The target is enterobactin synthase component D from Vibrio.

Target sequence: MAFLIWQKQLCLGGQTIFMNRYARDDYTTGAAQEGITLPESLLGAVSKRKAEFVAGRIAAKYALLHRGASEPWVGIGEHRSPVWPEGFIGSISHTDDTAICTVTTKAERLSLGVDIENIMDETLSESIGKMIVTPEEIKLQAVTDWRKAQFLSLMFSAKESLFKALYPLVKRYLDFHDAQLISLEPQHSHFTFELSPILQQQTGIQFCHGHYLFLEDALVTLIQIERDA

Starting minibinder: MTKFELVKLLMEFQKALGKDYESIKFNDDDDDDDDEASFTVKYKGIEVFVSQSGEITINGETIYKGDDWEDMSYVLLDVVDEND

The predicted pose of the binder on its target:
């Protein structure tokens, strides 16, 4: 059986996102075919964690090649964070069966974050909604015809993408209320966050913009942080 | 573990359960940083409890205690597999 069931590319926010669907048990063959080496820190990990790593690194390899990298390999830094080849930045995300990656250059963007999530069911959305969003944010669901579960899944994924993009700038973990959704534009698949006053002081950034794409049972979000002129 | 990580863990667990659970309850009544968030899932006659501090219990008995949400995801997947 092939480790990768399929591979494809998505276009979101002007970025090419490399996506693959993978089989959990065949990661050794997939790694060998694509030249991916498991780090020693993962050699004792269960098959699920190894497969996720390999699938993510394969997506990253092809994203780097697409951007012209001659050495399309992603290292491992502190807290198992990816270390991109010089001149490149990227973001990797996965679910239990799908991995994505996008890559750009340091010249084009200050940072970016990407996230893929399965859409939660309605029961779960009722249980966690108040933690993910404020009453003001919930009002923005009204500009859509989406179910609450879809809206909350978007909010979770969008905030995850935002915090991945901000992490290199602030070097600390953020929480659901460190940013507030202030605009959602379904006709352009676009959203805007306003950062908390503390984050604005730390970063010099007031607004962050992103794009989303609903798939059948999942969604992808992307945040890009522009360089100052 | 952050609250983001706890919610992500619940989302992955719910995906594995499909519609095959009786209830999900997320508790975030923490007054300050002293209290912690948690969730409880009732599934096939058992009660699975997961805390932000990294504890997983089944029917009140601790089966895992740690600080890595990805390891906790594996433990929860085993609960689903063992009770299918």

All structures and outcomes here are computed predictions, and none comes from a laboratory measurement.

What does Lys3Met/Gln14Lys do to the starting binder, our first parent? Lys3 only grazes the target, while Gln14 hydrogen-bonds to the side chain and backbone of target Asp121. The mutant ranks about the same. The pose shifts, Met3 rests on target Met131, and Lys14 bonds to the backbone of target Asn118, so new contacts may simply offset lost ones.

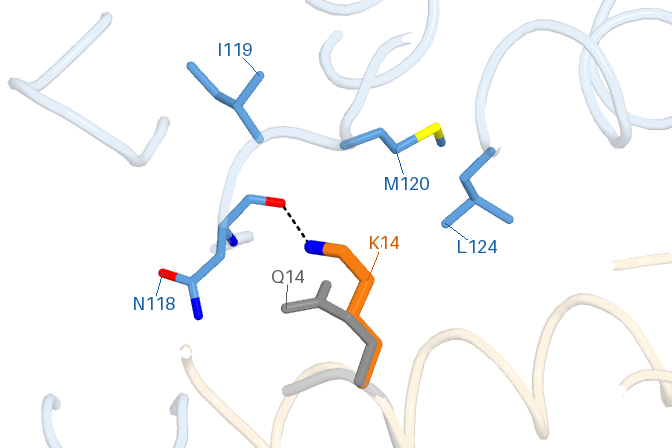
Gln14Lys with the old binder overlaid on the new pose, showing the old side chain in gray, the new in orange, and target Asn118, Met120 and Leu124 in blue. Throughout, dashed lines are the polar contacts of just the one model drawn; the text goes by what most predictions agree on, which may be fewer bonds.

How does Tyr21Phe/Ile24Leu fare? Tyr21 hydrogen-bonds to target Asp121, and Ile24 lies against target Leu124 and makes a backbone hydrogen bond with target Ser127. Computed binding goes down. Leu24 keeps its packing, but both hydrogen bonds disappear as the binder shifts. The missing tyrosine hydroxyl is a plausible cause, although either substitution could contribute.

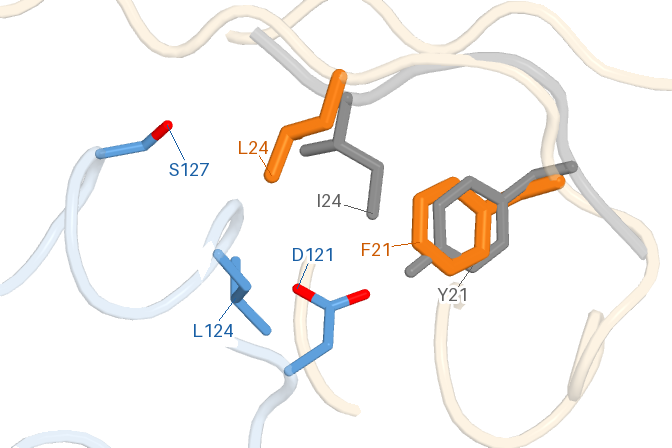
Tyr21Phe/Ile24Leu near target Asp121, Leu124 and Ser127, with the old binder overlaid on the new pose.

What about a different pairing, Tyr21Phe/Asp71Glu? In the parent, Tyr21 bonds to target Asp121 and Asp71 forms a salt bridge with target Arg49. This mutant ranks worse. Glu71 hardly reaches the arginine, and neither Phe21 nor binder Gln14 bonds to Asp121. With Tyr21Phe shared by both setbacks, we can suspect that the hydroxyl supports a small polar network.

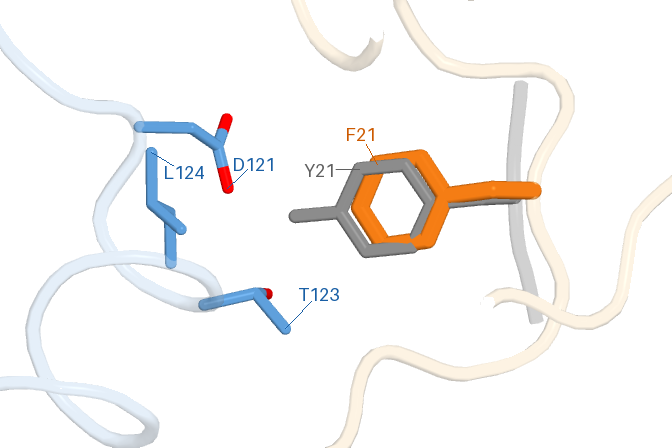
Tyr21Phe beside target Asp121, Thr123 and Leu124.

What happens with Met11Gln/Lys25Glu? Met11, on the binder's first helix, nestles against target Met120, Leu124 and Phe156, whereas Lys25 has no lasting contact. The mutant underperforms in silico. Of that patch, Gln11 retains only Leu124. A polar amide probably suits this greasy surface poorly, though the charge reversal at binder position 25 may also matter.

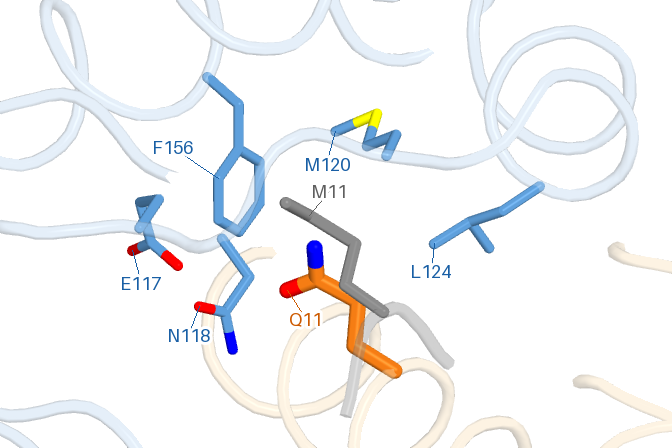
Met11Gln among target Met120, Leu124 and Phe156.

Where would you place Phe4His/Asp28Gln? Phe4 sits among target Phe156, Phe163 and Phe176 and charged neighbours including Glu160, while Asp28 touches target Met131 from a loop. Computed binding is essentially unchanged. His4 keeps some aromatic packing and hydrogen-bonds to target Glu160 and the backbone of Leu174 and Phe176, and Gln28 still touches Met131. This mixed pocket seems to accept polar bonds in exchange for some hydrophobic contact.

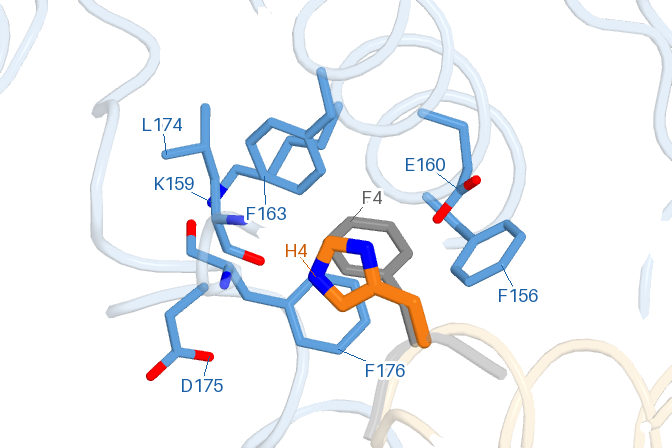
Phe4His with target Phe156, Glu160, Phe163, Leu174 and Phe176.

What should we expect of Leu10Phe/Glu70Gln? Leu10 leans on target Leu124, and Glu70, on the binder's second helix, pairs with target Arg49. The mutant ranks worse. Phe10 still meets Leu124, but the salt bridge is gone, the pose moves and binder Met11 loses its own contact with Leu124. The added bulk, the lost charge or both could be responsible.

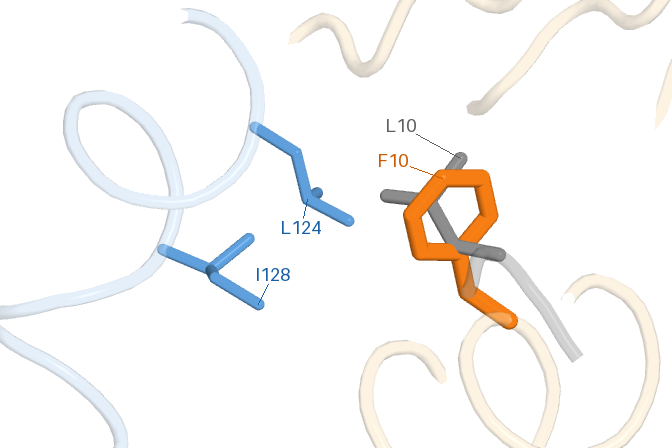
Leu10Phe next to target Leu124 and Ile128.

How does the interface respond to Lys8Tyr/Leu10Val? Lys8 forms salt bridges with target Asp115, Glu117 and Glu160, and Leu10 touches target Leu124. The result is roughly level with the parent. Tyr8 lies against Glu117, Val10 still reaches Leu124, and binder Glu70 gains a bridge to target Arg80. Perhaps the lysine's bridges bring little net benefit, since charges must shed water to pair.

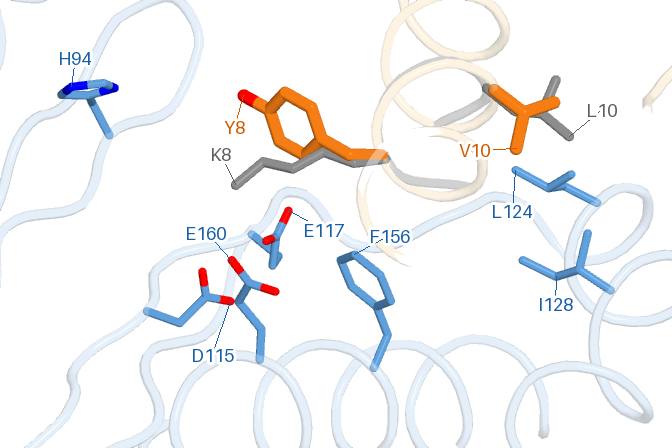
Lys8Tyr/Leu10Val with target Asp115, Glu117, Leu124 and Glu160.

And Lys3Ala/Val7Phe? Lys3 merely brushes the surface, while Val7 fits against target Met131, Phe156 and Phe176. Computed binding falls. Ala3 has no lasting contact, and Phe7 reaches target Ile128 and Ile132, but binder Lys8 and Met11 both lose contacts. The large ring may be nudging the helix out of its seat, so touching new residues need not mean fitting better.

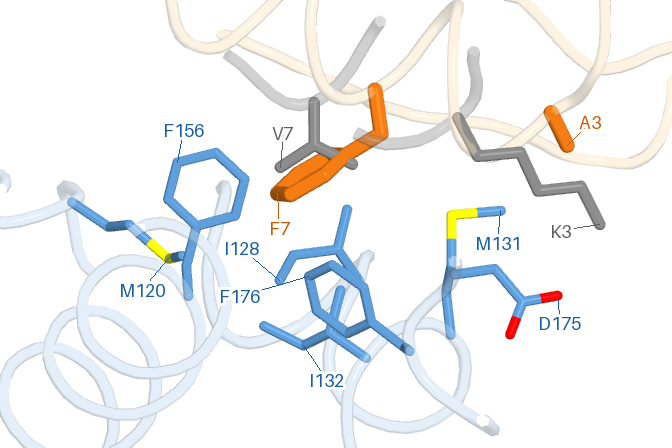
Lys3Ala/Val7Phe near target Ile128, Met131, Ile132 and Phe156.

What comes of Glu12Arg/Asp78Glu? Neither original residue, one on each binder helix, makes a steady contact with the target. The mutant outperforms the parent in silico, and both substitutions are carried forward. Arg12 forms a salt bridge with target Glu52 and a hydrogen bond to the backbone of target His94, while Glu78 stays unengaged. Replacing a negative charge with a positive one near an acid is the likely explanation, though it is not tested alone.

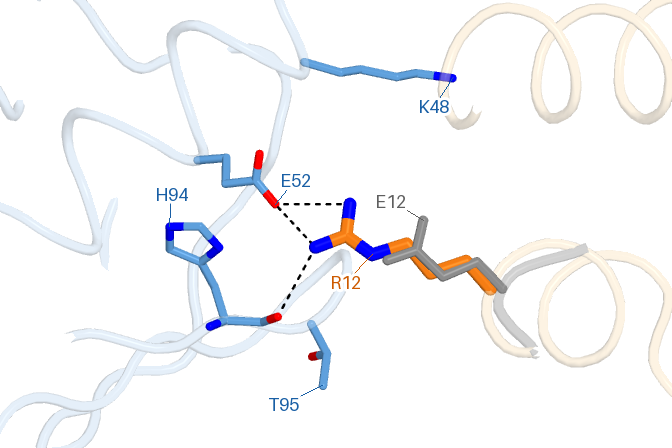
Glu12Arg with target Lys48, Glu52, His94 and Thr95.

On this new parent, what does Phe4Leu/Tyr74Phe do? Phe4 occupies the aromatic pocket, and Tyr74 lies along target Val46, Lys48 and Arg49 while hydrogen-bonding to target Glu52. The ranking hardly moves. Leu4 still contacts target Phe156 and Phe176, and Phe74 keeps the ring's packing without the hydrogen bond. Nonpolar contact appears to do much of the work at both sites.

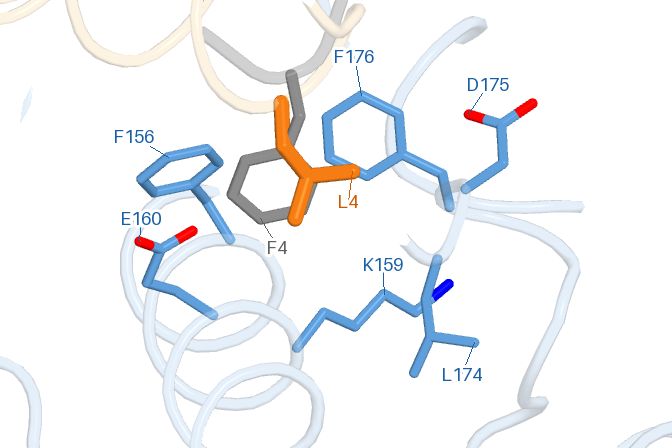
Phe4Leu among target Phe156, Asp175 and Phe176.

How does Phe4Ile/Arg12Asn compare? Phe4 contacts target Phe156 and Phe176, among others, and Arg12 holds target Glu52 and His94. This mutant ranks worse. Ile4 stays in the pocket, but Asn12 finds no stable partner and binder Lys8 loses its bridge to target Glu160. Since position 4 has tolerated other side chains, losing the arginine is the likelier cause, although isoleucine's branched shape may contribute.

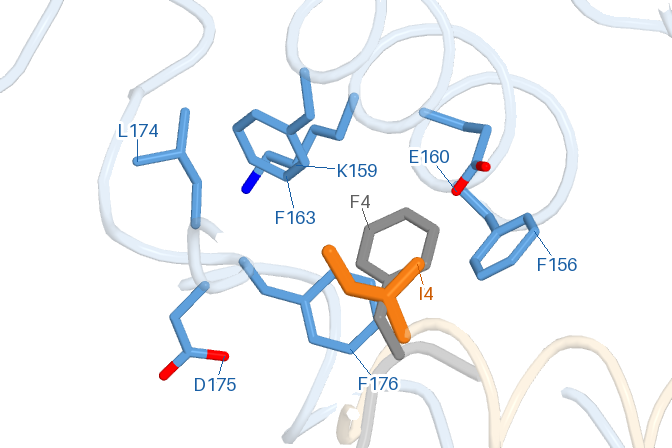
Phe4Ile among target Phe156, Glu160, Phe163 and Phe176.

What would you predict for Lys3Ala/Tyr21Arg? In this parent Lys3 touches target Met131, and Tyr21 bonds to target Asp121 while resting against it and target Thr123. Computed binding drops. Ala3 only skims the surface, and Arg21 makes a salt bridge with Asp121 but lacks the ring's packing. Position 21 may need ring and hydroxyl together, though Lys3Ala also appeared in an earlier setback.

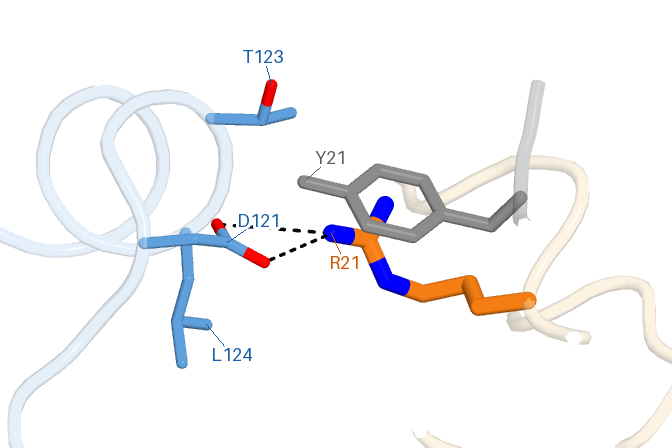
Tyr21Arg beside target Asp121, Thr123 and Leu124.

Where does Lys15His/Ser73Tyr land? Lys15 pairs with target Asp96 and Asp97 and touches target Asn118, while Ser73 has no steady partner. Computed binding goes up, and this mutant becomes the parent. His15 hydrogen-bonds to Asn118, and Tyr73 both presses against Asp96 and bonds to it. Binder Arg12 also gains Asp96 while releasing target His94. The substitutions may work together by reorganizing contacts around that aspartate, so neither gets sole credit.

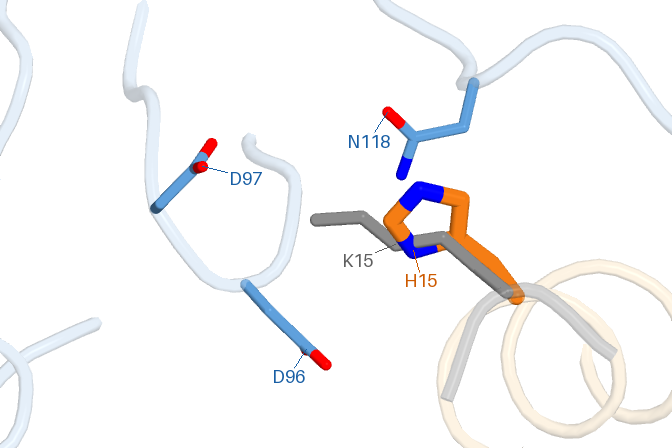
Lys15His with target Asp96, Asp97 and Asn118.

What follows from Thr2Val/Asp71Glu? Thr2 touches target Tyr173, and Asp71 now bridges target Arg49 and Arg80. The mutant performs much like its parent in silico. Val2 adds contact with target Asp175, while Glu71 gives up the bridges. Either gain and loss cancel, or those bridges matter little, which would fit Tyr21Phe being the main liability when paired with Asp71Glu earlier.

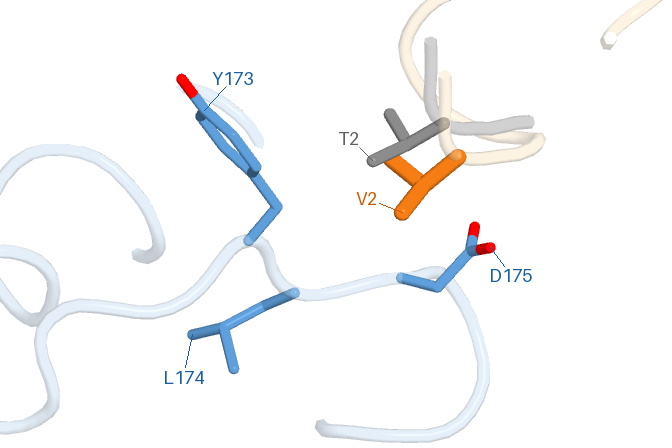
Thr2Val near target Tyr173, Leu174 and Asp175.

What is the effect of Lys8Gly/Met11Phe? Lys8 engages target Asp115, Glu117 and Glu160, and Met11 covers target Met120, Leu124 and Phe156. Computed binding stays about the same. Gly8 makes almost no contact and binder Arg12 loses its salt bridges, but Phe11 keeps the hydrophobic patch and extends to target Glu117, Asn118 and Ser153. Broader packing plausibly compensates for the lost charge pairs.

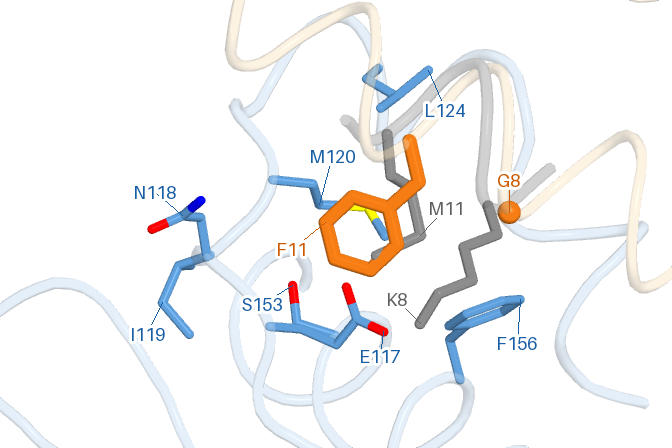
Lys8Gly/Met11Phe with target Glu117, Met120, Leu124, Ser153 and Phe156.

How about Gln14Asn/Ile46Leu? Gln14 bonds to both side chain and backbone of target Asp121, while Ile46, on a binder strand, has no regular contact. There is no appreciable change in rank. Leu46 remains uninvolved, and the shorter Asn14 loses the backbone bond but still holds Asp121 and touches target Leu124, which is apparently enough.

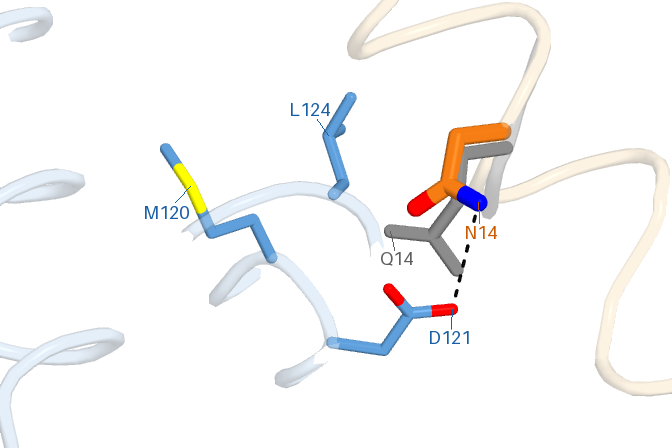
Gln14Asn beside target Met120, Asp121 and Leu124.

What do we get from Lys3Met/Tyr43Phe? Lys3 rests on target Met131, and Tyr43 has no persistent contact with the target. The mutant ranks alongside the parent. Met3 settles against target Phe176 instead, and Phe43 gains no partner, so this looks like an even exchange of minor contacts.

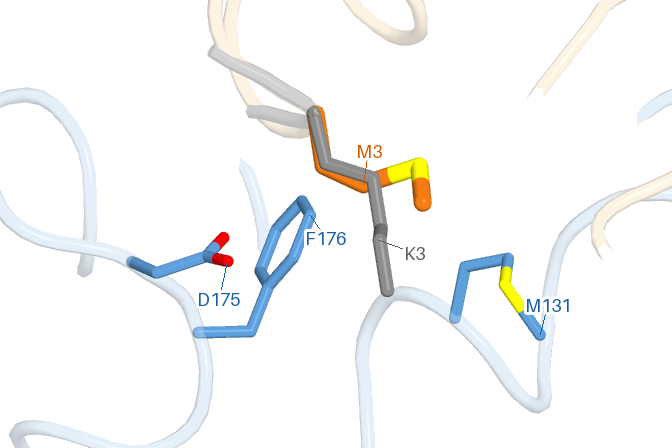
Lys3Met near target Met131, Asp175 and Phe176.

The best design overall therefore carries Glu12Arg/Lys15His/Ser73Tyr/Asp78Glu. It ranks far better than the start, and its interface is predicted with confidence.

Final sequence: MTKFELVKLLMRFQHALGKDYESIKFNDDDDDDDDEASFTVKYKGIEVFVSQSGEITINGETIYKGDDWEDMYYVLLEVVDEND

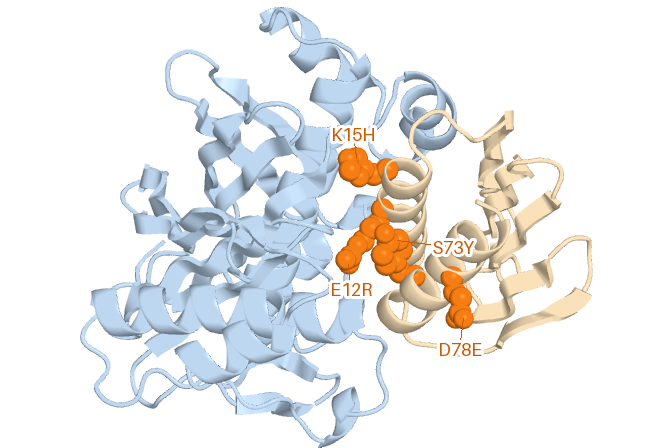
The whole final complex, with the target in pale blue, the binder in pale orange and side chains that differ from the start as orange spheres.

So what does this target want? The predictions favor a helix that lays binder Phe4, Val7, Leu10 and Met11 across target Leu124, Met131, Phe156 and Phe176. Within the pairs tested, binder position 4 accepts histidine or leucine, position 10 valine, and position 11 phenylalanine. Around that core, they favor polar partners: binder Arg12 for target Glu52 and Asp96, binder Tyr73 for Asp96, binder His15 for target Asn118, and binder Tyr21, alongside an amide at position 14, for target Asp121. Acids at binder positions 68, 70 and 71 face target Arg49 and Arg80, with an aromatic ring at 74 packing nearby.

What should we avoid? With the caution that substitutions always came in pairs, the predictions disfavor bulky rings at binder positions 7 and 10, a polar amide at 11, replacing Arg12 or Tyr21, and possibly neutralizing Glu70 or trimming Lys3 to alanine. The salt bridges of binder Lys8 and Asp71 appear more negotiable when other contacts take their place.